Scientist: The target is a putative quinol monooxygenase from Actinomycetes: MASISPAQPGKVIRFTAKPGRGDELFALCADASARSSAVDRSIISRSEDDPDTMWAMEWFISDEALAAQDADPSWDAVHEEIGALVTDYESVNVRAVYSHL

The starting nanobody, numbered sequentially, is: EVQLVESGGGLVQPGRSLTLSCAASGFNFIVYAMGWYRQAPGKQRELVAAIGNRETYYADSVKGRFTISRDNAKNSIYLQMNSLRPEDTALYYCAKARNLQLGTDGPENVSYWGQGTQVTVSS

In silico complex, binder last:
């Protein structure tokens, strides 16, 4: 497919759920990721030390696809559902420089 | 109900400073990027500064003069505006981003707007 995969845009996100709500948060995030046409690859993991904390690593098809999703109001409801479960949050924007698949 | 209430606008002379505040309620503040936009008469609303959990963004016209900050304990963002110029005159709006993190800039990325606070820089 893409023989050139320049620095693909991505996000590394940590969410901490309300105590005991980690399963619910994980399910919402995984479902949202699976439905997104902008997401190319996604790995969503739970912290072994805290089951209410998860890390999402997502890579997007392009800057344009990410920008289009960011502006799309049809995601507002799921963002609010996820946000209502979260007590702490970190996010960084990244660019892929190497992958071993 | 989402509410964004701006304050701190006013009339100031060029070269002076103002601090704008925005108190937010009705949503989980910590998970959303927030921003300040401004609109001068006859112009489109433009992004001035945005803030996520770790990252900030500034329009080129305000870099080095304006500083955005957030206080998650008070559900508030602030805009420190130094070295004000007549071209900074505008209605300043607090904005809640549509997504959970700092995205592309522009008003299409805003899900809720405040009512605005007027800043006038004039001799």
């Amino acid at each position: 497919m893409a023989s050139i995969s320049p620095a693909q845009p991505g996000k590394v996100i940590r969410f901490t759920a309300k105590p005991g709500r980690g399963d619910e948060l994980f399910a919402l995030c995984a479902d949202a990721s699976a439905r997104s046409s902008a997401v190319d690859r996604s790995i969503i993991s739970r912290s072994e030390d805290d089951p209410d904390t998860m890390w999402a690593m997502e890579w997007f098809i392009s800057d344009e696809a990410l920008a289009a999703q960011d502006a799309d109001p049809s995601w507002d409801a799921v963002h609010e559902e996820i946000g209502a479960l979260v007590t702490d949050y970190e996010s960084v924007n990244v660019r892929a420089v190497y992958s071993h698949l | 109900e989402v509410q964004l209430v701006e304050s701190g606008g006013g009339l100031v002379q060029p070269g002076r400073s103002l601090t704008l505040s925005c108190a937010a309620s009705g949503f989980n503040f910590i998970v959303y990027a927030m921003g300040w936009y401004r609109q001068a008469p006859g112009k489109q609303r433009e992004l001035v500064a945005a803030i996520g959990n770790r990252e900030t963004y500034y329009a080129d016209s305000v870099k080095g003069r304006f500083t955005i900050s957030r206080d998650n304990a008070k559900n508030s963002i602030y805009l420190q505006m130094n070295s004000l110029r007549p071209e900074d005159t505008a209605l300043y709006y607090c904005a809640k981003a549509r997504n959970l993190q700092l995205g592309t800039d522009g008003p299409e990325n805003v899900s809720y707007w405040g009512q605005g606070t007027q800043v006038t820089v004039s001799s």

Colleague: All structures and binding outcomes here are computer predictions, not measurements.

Scientist: How would the binder changes V31E, Y32N and L100T affect engagement with the target?

Colleague: Predicted engagement weakens sharply. Originally, V31 rests on target G83, V86 and Y89, Y32 hydrogen-bonds to target H79's backbone, and L100 meets target F15 and I82. The variant has no reliable pose; these polar replacements may suit the largely nonpolar patch poorly.

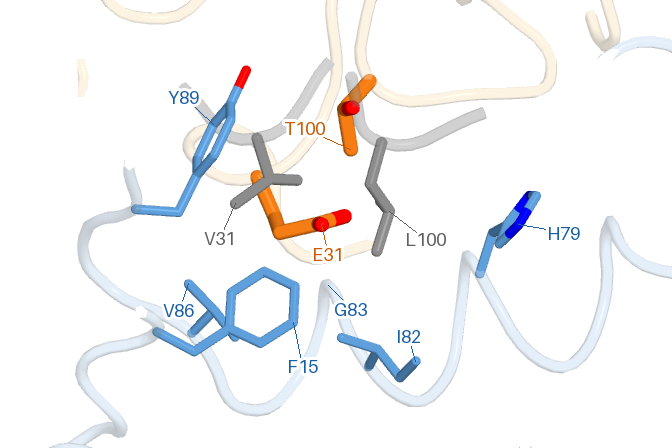
V31E and L100T near target F15, G83 and Y89, with old side chains gray, new ones orange and target residues blue. Throughout, dashed lines are the polar contacts of just the one model drawn; the text goes by what most predictions agree on, which may be fewer bonds.

Scientist: Is the interaction likely to be reinforced by V31W, R98G and T104R?

Colleague: No, it is predicted to be badly undermined. Glycine removes the arginine that lies along target A71 and P73 and salt-bridges target D76. The larger residues might crowd target G83 and A67, which V31 and T104 respectively touch, but the new arrangement is uncertain.

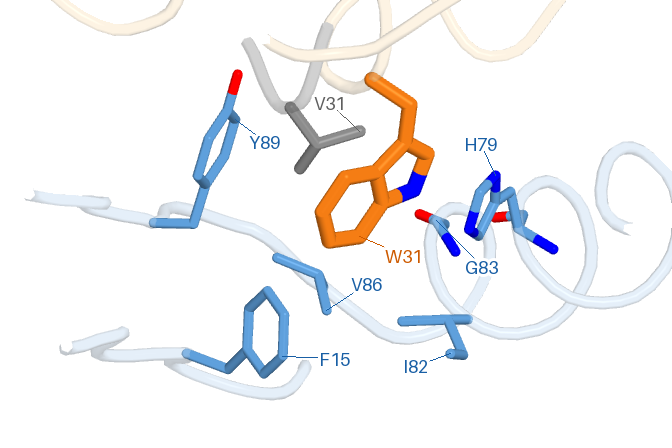
V31W with target G83, V86 and Y89.

Scientist: True or false: Y32F, L100V and N109L strengthen binding.

Colleague: True, predicted binding improves, and this becomes the incumbent. F32 gives up tyrosine's hydrogen bond and settles against target E80 and G83. V100 keeps target F15 and exchanges I82 for packing on Y89. L109 leans on target D70, which asparagine only grazes. Better nonpolar fit is plausible, though no single change can take the credit.

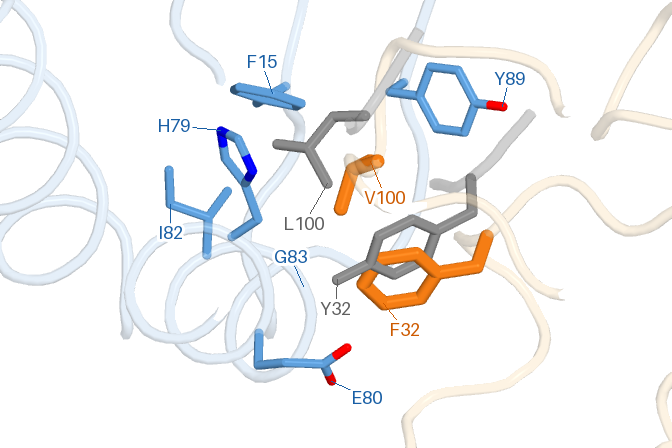
L100V and Y32F with target F15, E80, G83 and Y89.

Scientist: What happens if we go with N28T, V31L, N53R and Q101F?

Colleague: Modelled binding gets much weaker. In the incumbent, N28 hydrogen-bonds to the target backbone at G83 and V86, where V31 also sits. N53 bonds to target D88 and Y89, and Q101 touches target I13. Lost hydrogen bonds or added bulk could be responsible, but no dependable structure emerges.

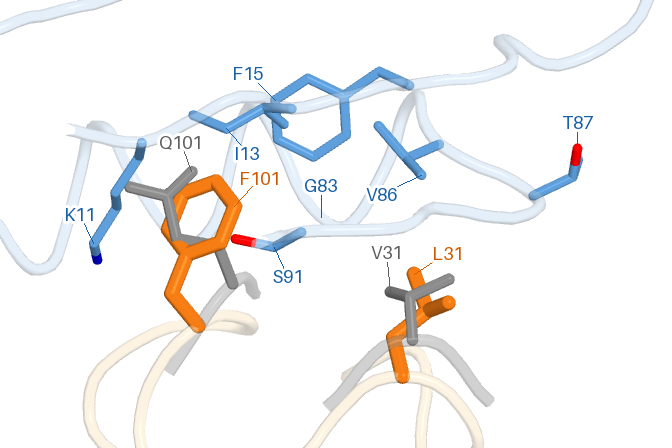
V31L and Q101F with target I13, G83, V86 and T87.

Scientist: Does a variant with F32V, G52W and S111R gain or lose affinity?

Colleague: It loses much of its predicted affinity and cannot be placed reliably. Valine may fall short of F32's contacts with target E80 and G83. G52 and S111 only brush target Y89 and D76, respectively, and may lack room for large replacements.

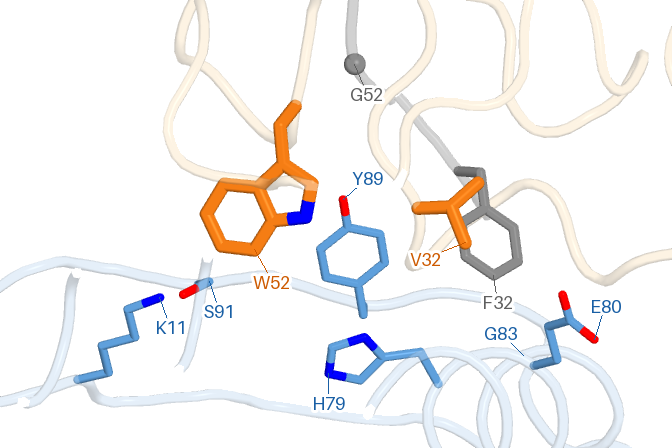
F32V and G52W with target E80, G83 and Y89.

Scientist: How would G52I alone change engagement?

Colleague: Computed engagement is about the same, so the incumbent stays. Like glycine, isoleucine hardly reaches target Y89. Binder Q101 shifts from target I13 to S91, and binder R54 loses both a hydrogen bond and a close like-charge approach, with little apparent net effect.

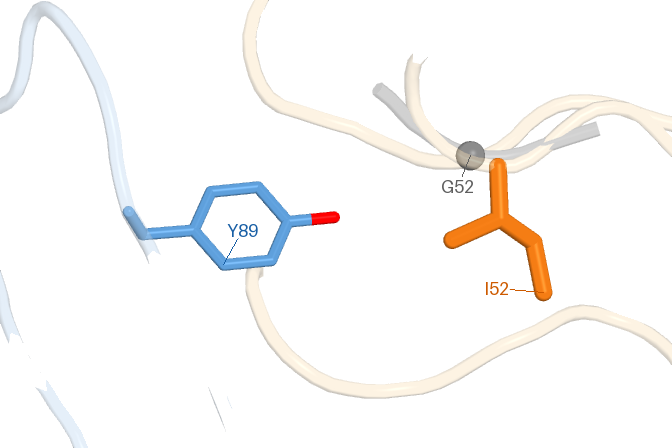
G52I with target Y89.

Scientist: Are R98L, L102H and L109K likely to reinforce the interaction?

Colleague: No, the prediction is far poorer, with no trustworthy pose. Leucine cannot reproduce R98's salt bridge to target D76. Both leucines resting on target D70 are also replaced, and offering that acid a lysine does not rescue the combination.

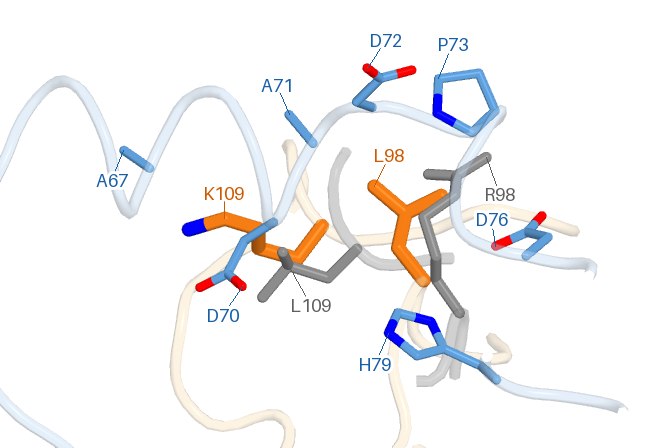
R98L and L109K with target D70, P73 and D76.

Scientist: True or false: F32R, R54Y, V100Q and L109E strengthen binding.

Colleague: False; predicted binding gets far weaker. R32 gains a salt bridge to target E80, but Y54 forfeits arginine's bridges to target D88 and E90, hydrogen-bonding to R14 and D88 instead. Q100 loses target F15, and E109 leaves target D70, perhaps through repulsion. The new polar contacts apparently cannot cover these losses.

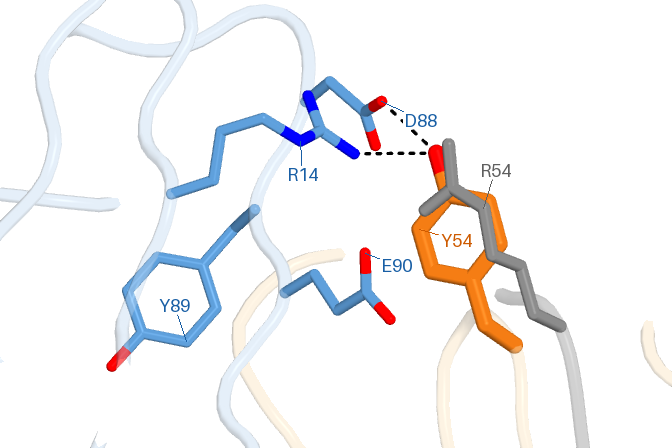
R54Y with target R14, D88, Y89 and E90.

Scientist: What happens with F27Y, R98F, L102K and E108F?

Colleague: Expected binding drops steeply, and the geometry is unresolved. F27 only skims target E80 beforehand, while L102 and E108 touch target D70 and A71, respectively. Losing R98 is a reasonable suspect, since phenylalanine offers target D76 no opposite charge.

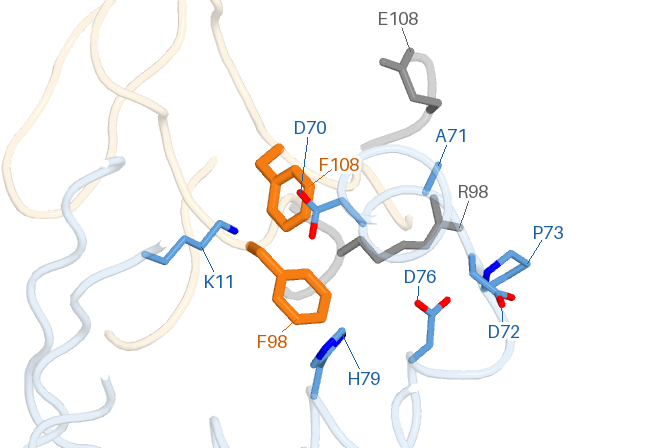
R98F and E108F laid onto the earlier design's pose, with target A71, P73 and D76.

Scientist: Do I30T, N53Y, R98K and L109H raise or lower affinity?

Colleague: They lower predicted affinity greatly. I30 has little contact to lose, but N53 bonds to target D88 and Y89, and L109 rests on target D70. Lysine keeps R98's charge without its flat, hydrogen-bonding guanidinium group. That might matter, though without a credible pose the cause stays open.

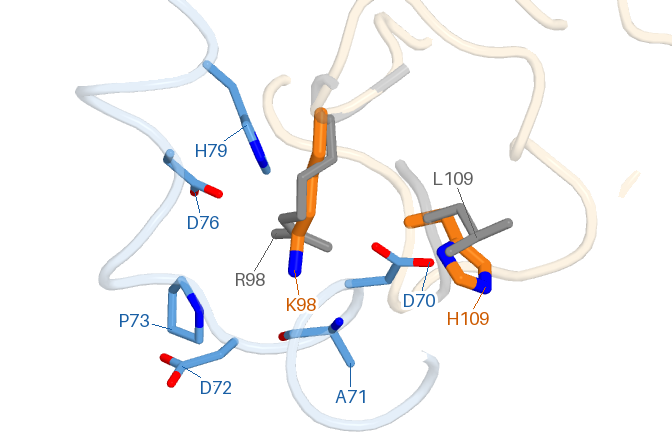
R98K and L109H with target D70, A71 and D76.

Scientist: How would V31Y, F32R, R98T and S111D alter engagement?

Colleague: Modelled engagement weakens severely, leaving no clear placement. Both nonpolar binder residues against target G83 are replaced. Removing R98 while adding aspartate at binder position 111 could also turn attraction to target D76 into repulsion.

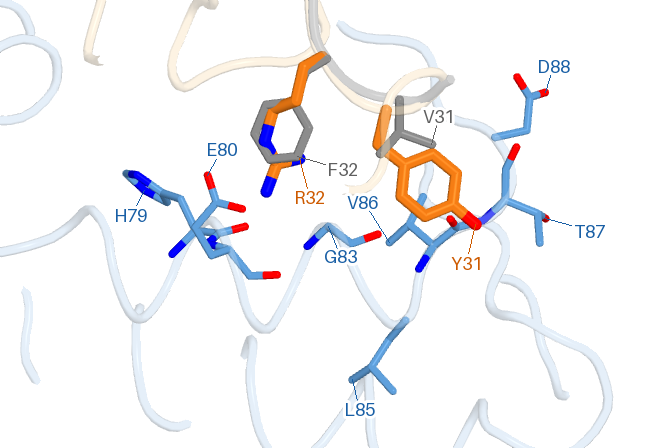
V31Y and F32R laid onto the earlier design's pose, with target E80, G83 and V86.

Scientist: Is the interaction likely to be reinforced by R54K, V100L and E108L?

Colleague: No, it is predicted to suffer heavily. K54 keeps the salt bridge to target E90 but loses D88 and the bond to Y89's backbone, suggesting that charge alone cannot replace arginine. L100 regains target I82 at the expense of packing against Y89, and L108 lets go of target A71. Any of these could contribute.

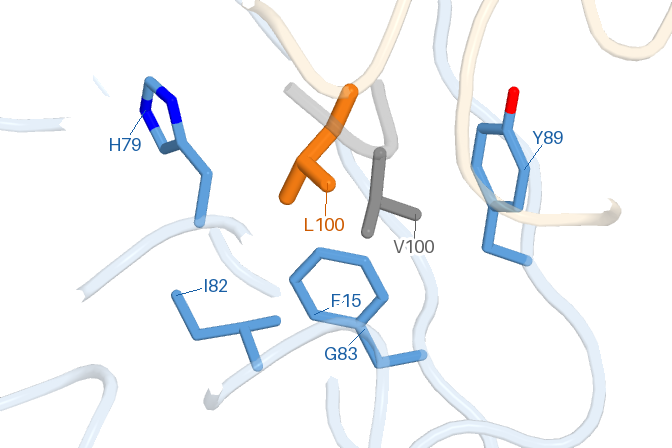
V100L with target F15, I82 and Y89.

Scientist: True or false: N53M strengthens binding.

Colleague: True, computed binding improves, and M53 joins the incumbent. Asparagine's hydrogen bonds to target D88 and Y89 give way to methionine lying against both, while binder Q101 gains contact with target Y89 and S91. This isolated change suggests that flexible nonpolar packing serves better here than those bonds.

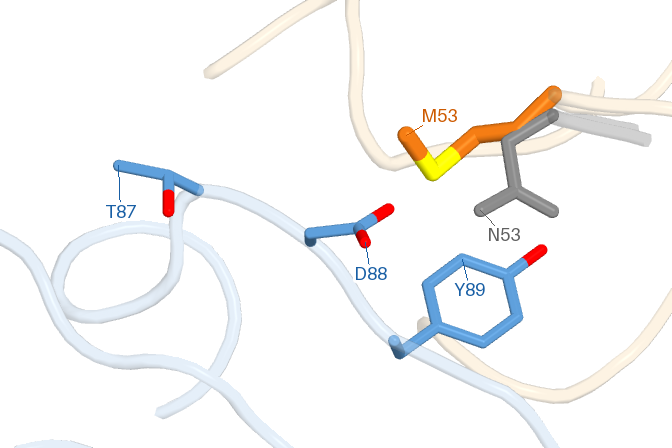
N53M with target T87, D88 and Y89.

Scientist: What happens if we choose F27W, R98K, V100D and E108K?

Colleague: Predicted binding gets much weaker, with no convincing pose. Aspartate puts a charge where V100 meets the rings of target F15 and Y89, which is probably costly. The other changes alter side chains near target E80, D76 and A71, so the blame cannot be separated.

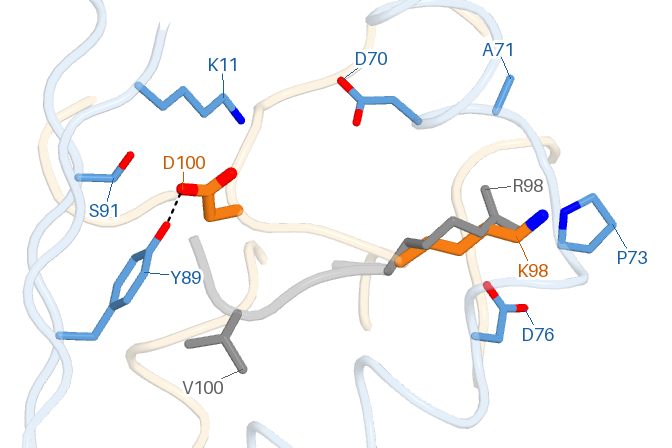
R98K and V100D with target P73, D76 and Y89.

Scientist: Does the N28V variant gain or lose affinity against the incumbent?

Colleague: It loses a great deal of predicted affinity. Valine touches target G83 and A84 but cannot make asparagine's side-chain hydrogen bonds to the target backbone at G83 and V86. With nothing else changed, those bonds look important.

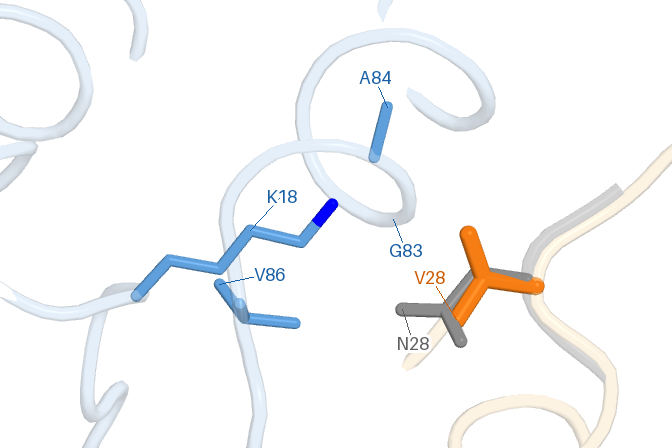
N28V with target G83, A84 and V86.

Scientist: How would I30R, Y57N, Q101G and G103I affect engagement?

Colleague: They strengthen modelled engagement, and all four enter the incumbent. R30 hydrogen-bonds to target T87's backbone, whereas isoleucine has no lasting contact. G101 gives up packing against target I13, Y89 and S91, and binder positions 57 and 103 have no stable partner before or after. The binder backbone gains a bond from R98 to target H79 and loses one from V100 to target Y89. R30 may help, but the contacts do not fully explain the gain.

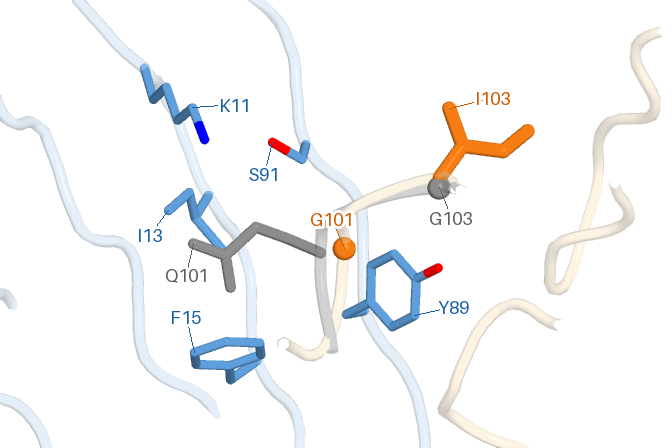
Q101G and G103I with target I13, Y89 and S91.

Scientist: Are R30I, M53E, R54G and P107E likely to reinforce the interaction?

Colleague: No, they are expected to undermine it. I30 loses the bond to target T87, and G54 loses target D88 and Y89. E53 replaces methionine's packing with a negative charge beside target D88, probably repelling it. Binder position 107 remains without a steady partner.

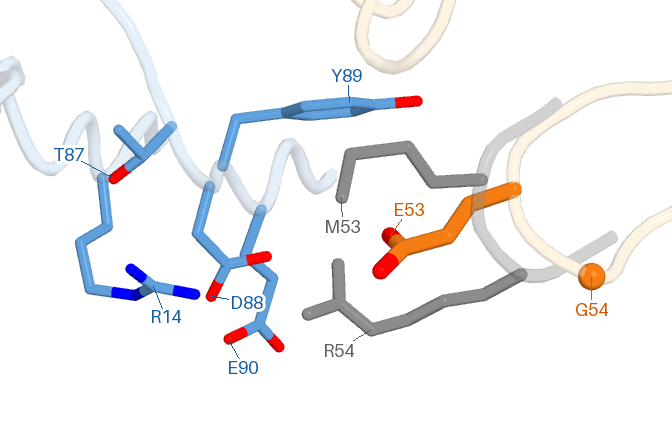
M53E and R54G with target R14, D88 and Y89.

Scientist: True or false: F27E, F32Y and R54G strengthen binding.

Colleague: False; predicted binding gets far weaker. E27 stays peripheral, Y32 only grazes target E80 and G83 where phenylalanine packs, and G54 again loses the bridge to target D88. Binder K96 also loses its salt bridge to target E80, which a new hydrogen bond from binder Y112 apparently cannot offset.

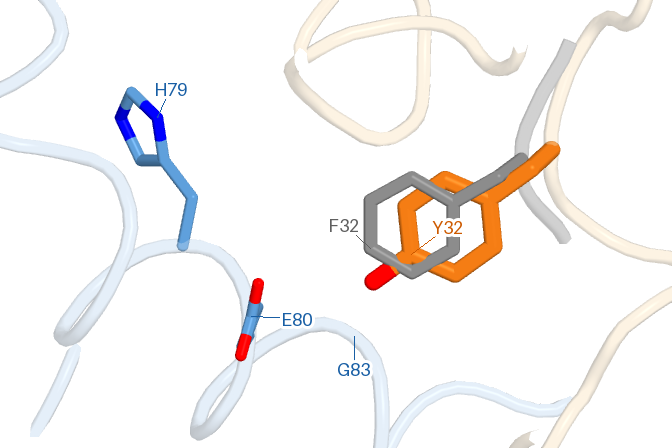
F32Y with target H79, E80 and G83.

Scientist: Which design is best overall?

Colleague: The incumbent from round sixteen, predicted to bind far better than the start. It carries I30R, Y32F, N53M, Y57N, L100V, Q101G, G103I and N109L: EVQLVESGGGLVQPGRSLTLSCAASGFNFRVFAMGWYRQAPGKQRELVAAIGMRETNYADSVKGRFTISRDNAKNSIYLQMNSLRPEDTALYYCAKARNVGLITDGPELVSYWGQGTQVTVSS

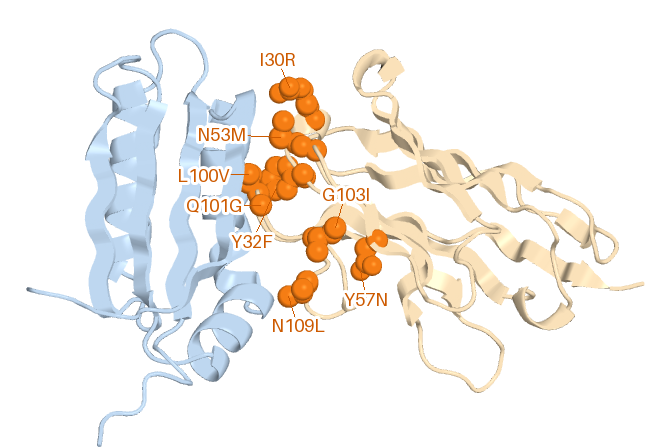
The final complex, with the target pale blue, the binder pale orange and side chains differing from the start as orange spheres.

Scientist: What does this target want from a binder?

Colleague: The predictions favor asparagine at binder position 28, bonding to the target backbone at G83 and V86, and methionine at 53, against target D88 and Y89. Single changes support both.

On the less direct evidence of combined changes, they favor nonpolar binder residues: V31 and F32 around target G83, V100 against target F15 and Y89, and L102 and L109 on target D70. They also favor arginines at binder positions 54 and 98, paired with target D88 and D76, and possibly at 30, reaching target T87.

They argue against acids facing target D70 or D88, polar residues at binder position 100, and extra bulk at 31. Every variant replacing binder R54 or R98 fares worse, even with lysine, although neither is ever changed alone.